# Nanobody binding at a polyketide cyclase strand surface

Target, an Actinomycetes polyketide cyclase / dehydrase and lipid transport protein, possibly a single domain: MPSVDVVDETFLAVPPEVVAAEFAAPASWARWWPDLSVAVDTDRGVQGIRWTVTGALVGSMEVWLEPVLDGTVLHYFLRADPSGPGGRPVPASPRRGAAEARRRQRAAKAVAFACKDRLEAGRAPGEPPPR

Starting nanobody (VHH): QVQLVESGGGLVQAGGSLRLSCAASGSIAKSYVMGWYRQAPGKQRELVATILSSGITIYADSVKGRFTISRDNAKNTVYLQMNSLKPEDTAVYYCRHKQFEIGSPSDYWGQGTQVTVSS

Co-folded model of the target and the binder:
């Protein structure tokens, strides 16, 4: 079992295809996760993306985009261990793993709210569909 | 596998109240979201209410202010308190449990419980 295990859910009042475009942009990944290197493992389009994670952590990161009414629930997952020699996973102690998970939970929520604030600000009632 | 057991449906007069329960059992993932959907005769299944792991709730406009979703994590049970019921609330109500594991999500539905609101 990975020693860092994060789950987060955030509702965004925009369609899933809009959210998917944000998470598909590699420039955003370096900004959001500066101490991680991510590579696409599985691209599910408007349903989400799974990445392989290296860098400060080694493991997997994933988003699932669930359409709910006219919006999206962003389900975020991180399952990883701190990186050790040779880039191999080294499980943290339960106390240190929980502390890292809390830090990553806060970071994941900050990313989700930044996306929410930006994307919802670009949406107004009655706006025509984007071209 | 996850099993869902709904209860609390029945017949009630307009203006009345019902409380639905959905208990989840089996191989419950660490990461899951539960909610309620309903399907009236001749209509498509629609969301009624969802509760996120953070406690945030999302309601359909048609039930906002009348229905309340809540969760008891110790019992893995979600409740739907339905107040000020109207005949248009008549439907089969389904509990949904969606859990997310690395690899793919798993989506479970209850068998449904009938709610009938007489005028």
């Amino acid at each position: 079992m990975p020693s860092v295990d994060v789950v987060d859910e955030t509702f965004l009042a925009v369609p899933p295809e809009v959210v998917a475009a944000e998470f598909a942009a590699p420039a955003s990944w370096a900004r959001w996760w500066p101490d991680l290197s991510v590579a696409v493992d599985t691209d599910r389009g408007v349903q989400g993306i799974r990445w392989t994670v290296t860098g400060a952590l080694v493991g997997s990161m994933e988003v699932w985009l669930e359409p709910v009414l006219d919006g999206t629930v962003l389900h975020y997952f991180l399952r990883a261990d701190p990186s050790g020699p040779g880039g191999r996973p080294v499980p943290a102690s339960p106390r240190r793993g929980a502390a890292e998970a809390r830090r990553r939970q806060r970071a994941a929520k900050a990313v989700a709210f930044a996306c929410k604030d930006r994307l919802e600000a670009g949406r107004a009632p009655g706006e025509p569909p984007p071209r | 596998q996850v099993q869902l057991v709904e209860s609390g449906g029945g017949l009630v007069q307009a203006g009345g109240s019902l409380r639905l329960s959905c208990a989840a059992s089996g191989s419950i993932a660490k990461s899951y979201v539960m909610g309620w959907y309903r399907q009236a005769p001749g209509k498509q299944r629609e969301l009624v209410a969802t509760i996120l792991s953070s406690g945030i709730t999302i309601y359909a406009d048609s039930v906002k202010g009348r229905f309340t979703i809540s969760r008891d994590n110790a019992k893995n049970t979600v409740y739907l308190q339905m107040n000020s019921l109207k005949p248009e609330d008549t439907a089969v109500y389904y509990c949904r449990h969606k859990q997310f594991e690395i690899g793919s999500p798993s989506d479970y539905w209850g068998q449904g419980t009938q709610v009938t609101v007489s005028s």

The site lay mostly on the target's strands, where V7, F11, W64, V68, V73, H75 and F77 offered packing surface among charged residues, including D5, E9, E62, E66 and R79. Numbering is sequential along each chain, not by an antibody scheme.

Nothing was assayed: all structures and effects on binding were predicted by a model. Each round edited the parent, the best design up to that point.

## CDR3 and CDR1 around the target's F77

Round 1 made I102F in CDR3, where isoleucine had rested against the target's S60 and R79. After this edit, the binder was predicted to bind tighter, and it became the parent. Phenylalanine kept those partners and added R50, M61, E62 and F77, so its broader ring probably covered surface that isoleucine could not reach.

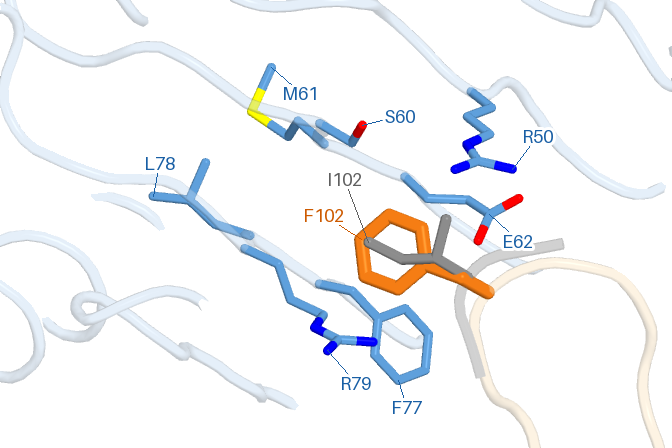
I102F (old side chain gray, new orange) with target residues in blue, including R50, S60, F77 and R79. Dashes in these pictures mark polar contacts in a single prediction; only those that persist from model to model count as bonds in the text.

Round 2 combined K30R and S31L in CDR1. Lysine had paired with the target's D5 and touched V7, while serine had hydrogen-bonded to E9 and H75 and touched F77. The predicted verdict was improvement, and both edits were carried forward. Arginine kept the D5 salt bridge, though near the like-charged R79, and leucine lay against V7 and F77. Nonpolar packing may have helped, but this round could not apportion credit.

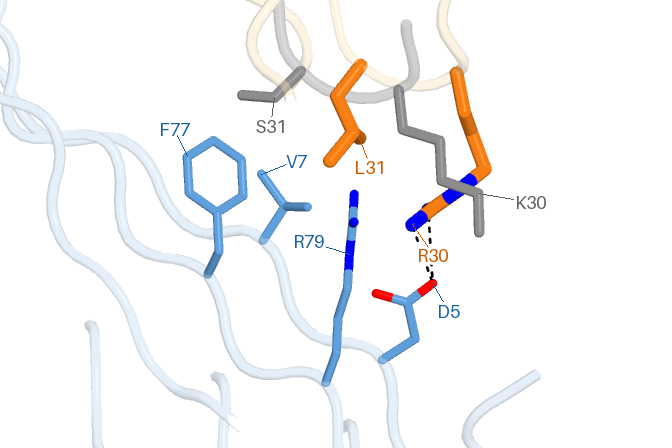
K30R and S31L near target D5, V7, F77 and R79, with the old binder laid onto the new pose.

Round 3 made F100M, replacing a CDR3 ring that sat on the target's W64, H75 and F77. Compared with the parent, it was predicted to reduce affinity. Methionine reached the same residues, but a flexible chain probably fitted this aromatic patch less well than a flat ring.

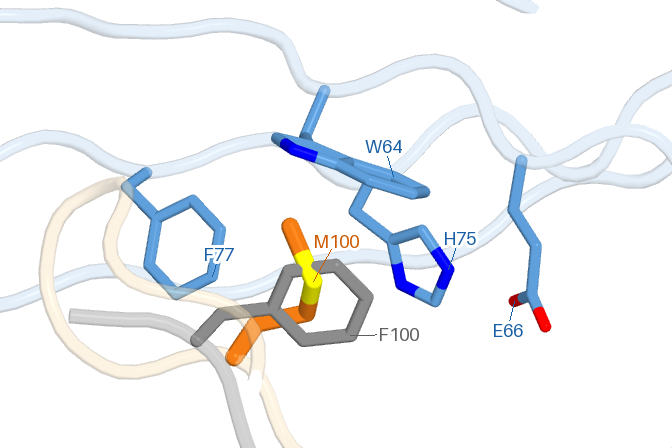
F100M with target W64, E66, H75 and F77.

## CDR2 beside the target's E9 and F11

Round 4 made I58M, where isoleucine had leaned on the target's F11 and V68. The parent was expected to remain the better binder. Methionine kept both contacts, but the binder's S53 lost its backbone hydrogen bond to the target's E9. The stiffer, branched isoleucine may have positioned CDR2 better.

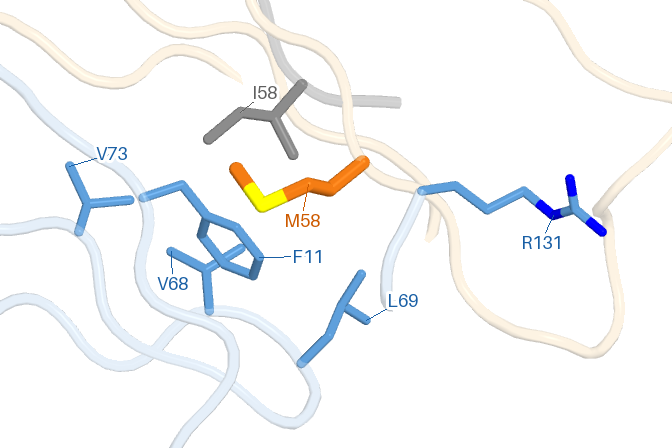
I58M with target F11, V68, L69 and V73.

Round 5 made S54G, at a serine that had hydrogen-bonded to the target's E9 through both backbone and side chain. Afterwards, the binder was predicted to bind more loosely. Glycine only grazed E9, suggesting that the hydroxyl, and perhaps a firmer loop, had helped hold that carboxylate.

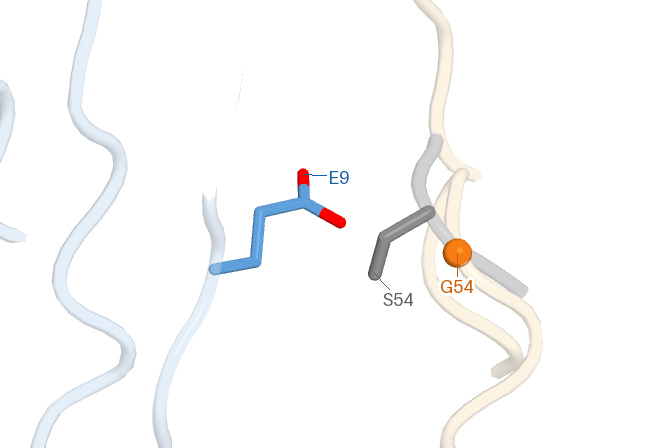
S54G with target E9.

## The aromatic patch and its charged rim

Round 6 made F100D, again at the ring contacting the target's W64, H75 and F77. The computed verdict was severe impairment, and the model could not place the binder reliably. Aspartate probably removed aromatic packing while bringing negative charge near the target's E66.

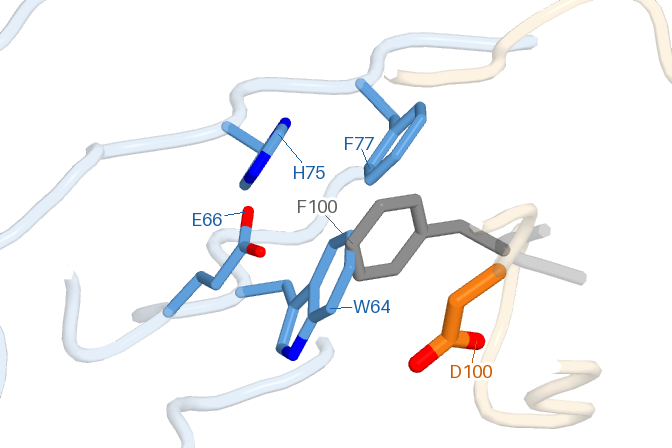
F100D with target W64, E66, H75 and F77.

Round 7 made R30K, reverting the arginine that paired with the target's D5 and lay near R79. This was predicted to reduce affinity sharply. Lysine still formed the salt bridge, so the contacts did not explain the drop. Since L31 remained, the result suggested that round 2's gain depended on arginine.

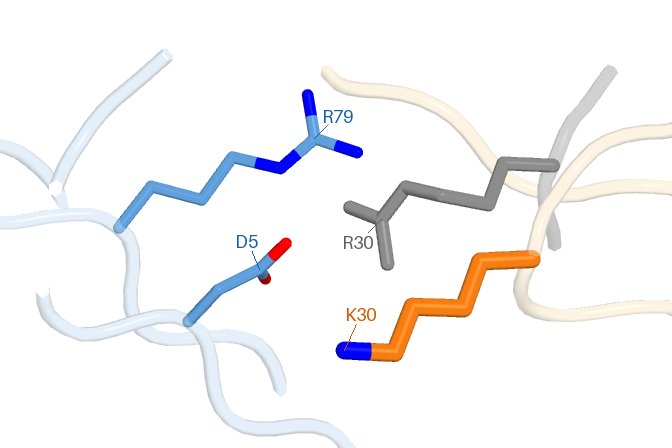
R30K with target D5 and R79.

Round 8 made P105N in CDR3, where proline had rested on the target's W64. The variant was predicted to outperform the parent by a wide margin, and replaced it. Asparagine still touched W64. Elsewhere, the binder's L31, V33 and I58 gained packing on the target's H75, V73 and L69, respectively, while G103 lost its backbone hydrogen bond to the target's R44. Releasing proline's backbone constraint may have let the whole binder settle more closely.

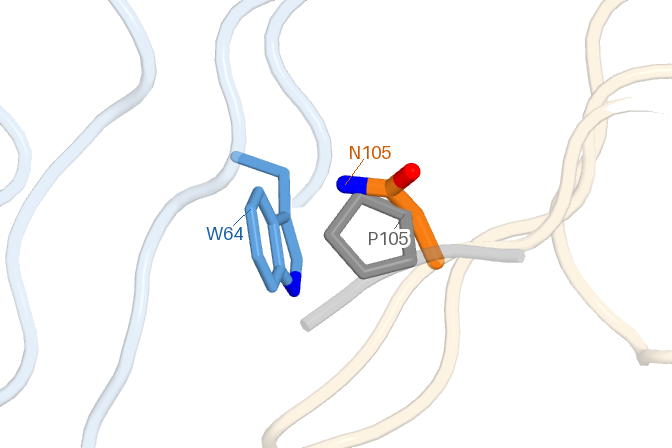
P105N with target W64.

Round 9 made F102L, at the ring spanning the target's R50, S60, M61, E62, F77 and R79. After this edit, the binder was expected to bind more loosely. Leucine kept most partners but lost M61. Like the original isoleucine, it probably offered too little flat surface.

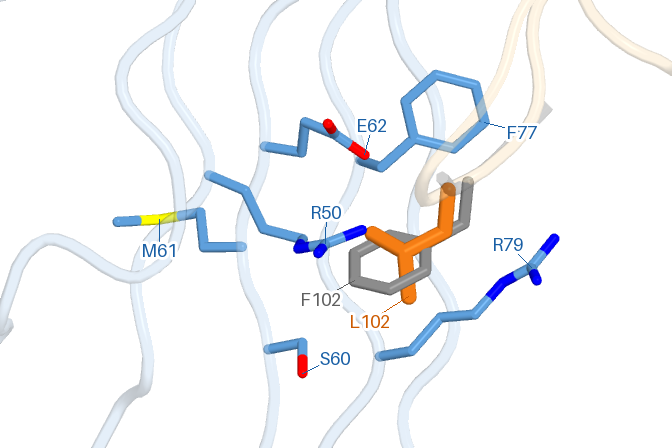
F102L with target R50, S60, M61, E62, F77 and R79.

Round 10 combined R30S and R96E. The binder's R30 had paired with the target's D5 and touched V7, and R96 had paired with the target's E66. The predicted verdict was severe impairment, with no dependable pose. Removing both salt bridges and facing E66 with another acid was a plausible cause, though neither edit was tested alone.

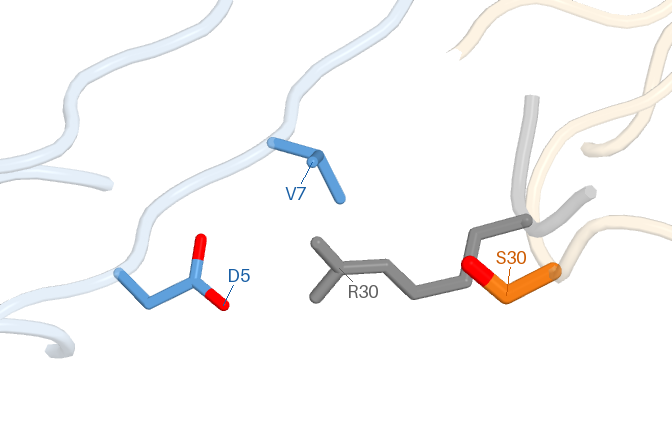
R30S near target D5 and V7, with the variant laid onto the earlier design's pose.

## Around the target's E66, V73 and L69

Round 11 made V33Y in CDR1, where valine had touched the target's V73. Against the parent, it was predicted to reduce affinity greatly. Tyrosine packed against and hydrogen-bonded to the target's E66, but the binder lost R96's salt bridge to E66 and E101's backbone hydrogen bond to W64. The bulky ring probably displaced more useful interactions than it supplied.

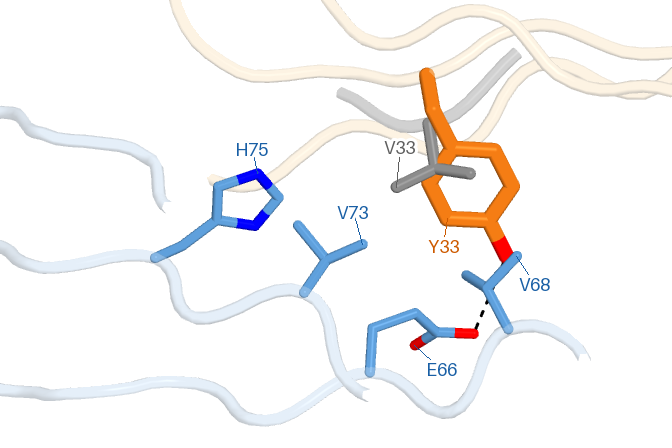
V33Y with target E66, V68, V73 and H75.

Round 12 combined L52Y and S104I. Leucine had sat against the target's E9 and V73, while serine had only brushed W64. The parent was expected to remain much the better binder. Tyrosine added contact with H75 and a hydrogen bond to E66, and isoleucine found no stable partner. The binder's L31 and V33 lost some packing, and S53 its backbone bond to the target's E9. Crowding by tyrosine was possible, but either edit could have been responsible.

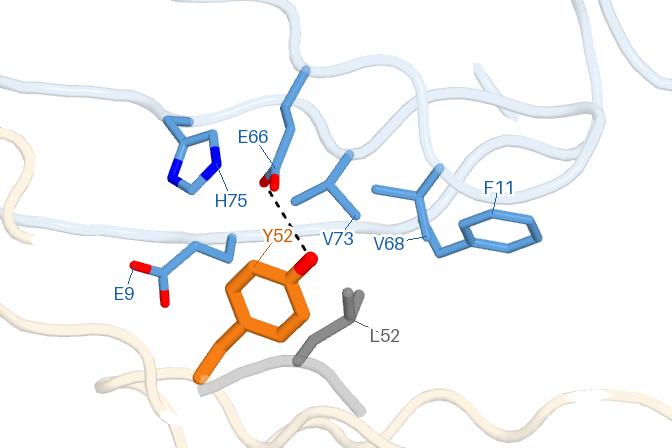
L52Y with target E9, E66, V73 and H75.

Round 13 made Y59F in CDR2, at a tyrosine that scarcely reached the target's L69. Afterwards, the binder was predicted to bind about as before, and the parent was retained. Phenylalanine was equally peripheral, suggesting that the hydroxyl contributed little.

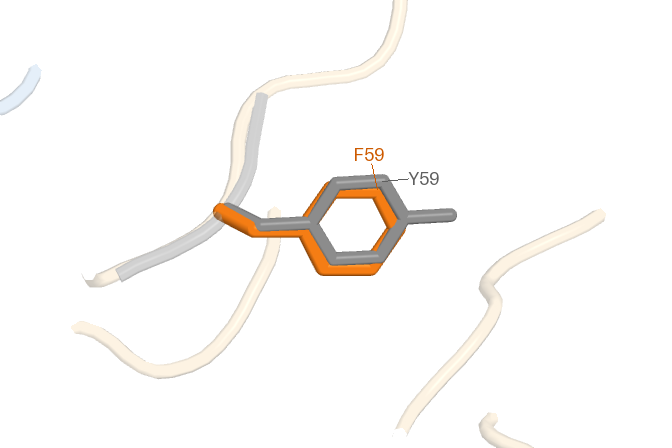
Y59F, with no target residue close enough to be drawn.

Round 14 combined L31R and Y59P. Leucine had lain against the target's V7, H75 and F77, and tyrosine had skimmed L69. The computed verdict was severe impairment, and no reliable binding pose emerged. Arginine may have buried charge in a largely nonpolar patch, or proline may have distorted the binder's backbone; the two could not be separated.

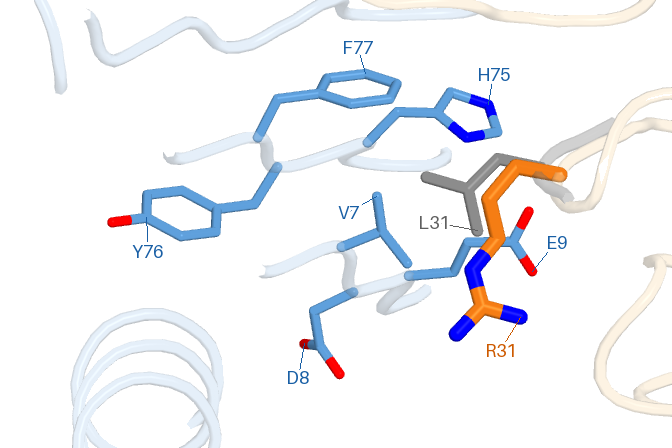
L31R with target V7, E9, H75 and F77.

## CDR3 along the target's E62 and W64

Round 15 made S104P, at the serine with marginal contact to the target's W64. Relative to the parent, it was predicted to reduce affinity sharply. Proline made no lasting contact, while the binder's K98 lost its salt bridge to the target's E66 and V33 left the target's V73. Proline probably forced an unsuitable loop shape.

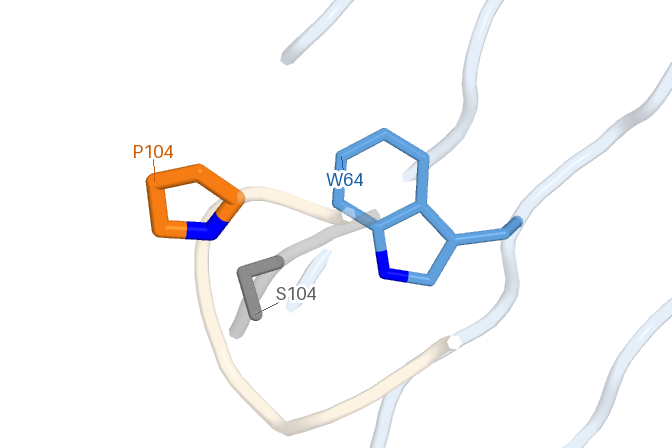
S104P with target W64.

Round 16 combined S53L in CDR2 with G103D. Serine had bonded to the target's E9 through backbone and side chain, and glycine's backbone to E62. The parent was predicted to stay the better binder. Leucine kept the backbone bond and touched V7, whereas aspartate lost the E62 bond and hardly reached R44. The binder's L31 and V33 also lost packing. Either lost hydrogen bond could have contributed.

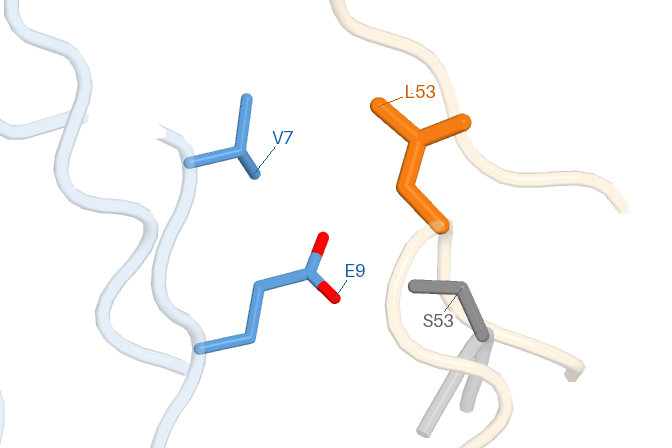
S53L with target V7 and E9.

Round 17 made G103H, at the same glycine bonded to the target's E62. After this edit, the binder was predicted to bind far more loosely. Histidine merely brushed R44 and R50, and both the E62 bond and the binder's K98 salt bridge to the target's E66 disappeared. Consistent with round 16, the loop may have needed glycine's small size or backbone freedom.

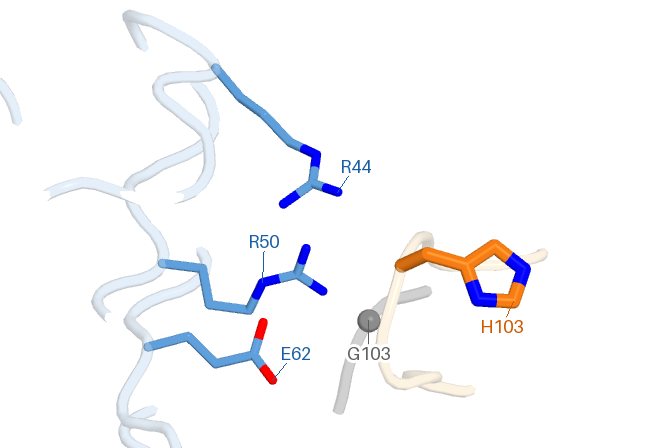
G103H with target R44, R50 and E62.

Round 18 made F100Q, where the ring now touched the target's W64, E66, H75 and F77. The predicted verdict was severe impairment. Glutamine hydrogen-bonded to E62 and kept W64 and F77, but left H75 and E66, and the binder's R96 lost its salt bridge. With methionine and aspartate, this suggested that the patch favored a ring and tolerated polar replacements especially poorly.

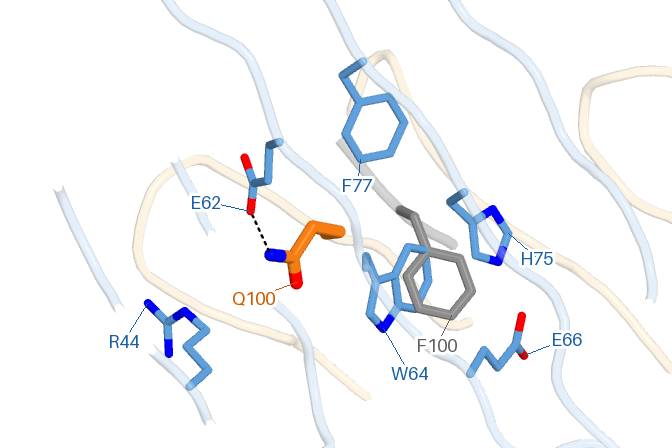
F100Q with target E62, W64, E66, H75 and F77.

## What the target favored

The best design came from round 8 and carried K30R, S31L, I102F and P105N. It had a confidently modelled interface and was predicted to bind far better than the start.

Final sequence: QVQLVESGGGLVQAGGSLRLSCAASGSIARLYVMGWYRQAPGKQRELVATILSSGITIYADSVKGRFTISRDNAKNTVYLQMNSLKPEDTAVYYCRHKQFEFGSNSDYWGQGTQVTVSS

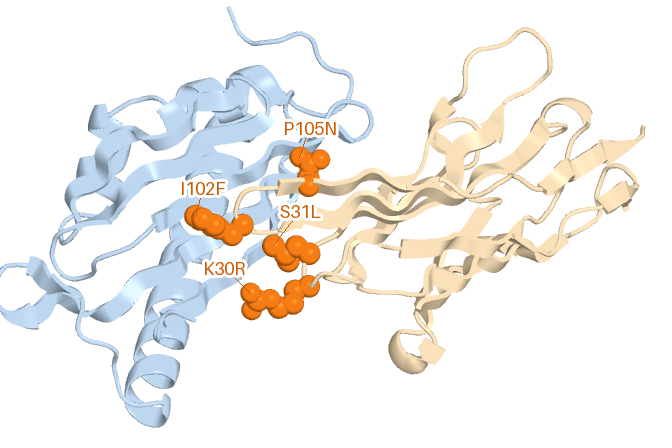
The final complex, with the target pale blue, the binder pale orange and side chains differing from the start as orange spheres.

The predictions favored phenylalanine at binder position 100, on the target's W64, H75 and F77, and at 102, between R50 and R79. Modest nonpolar side chains at binder positions 31, 33, 52 and 58 covered the target's V7, F11, V68 and V73.

The target's acids were met by the binder's R30 at D5, S53 and S54 at E9, and R96 and K98 at E66. Arginine was preferred to lysine at 30. In CDR3, the model favored glycine at 103, serine at 104 and asparagine at 105.

The predictions argued against non-aromatic residues at binder positions 100 and 102, proline at 104 or 105, and bulk at 33 or 103. A new hydrogen bond did not compensate when existing packing and salt bridges were lost.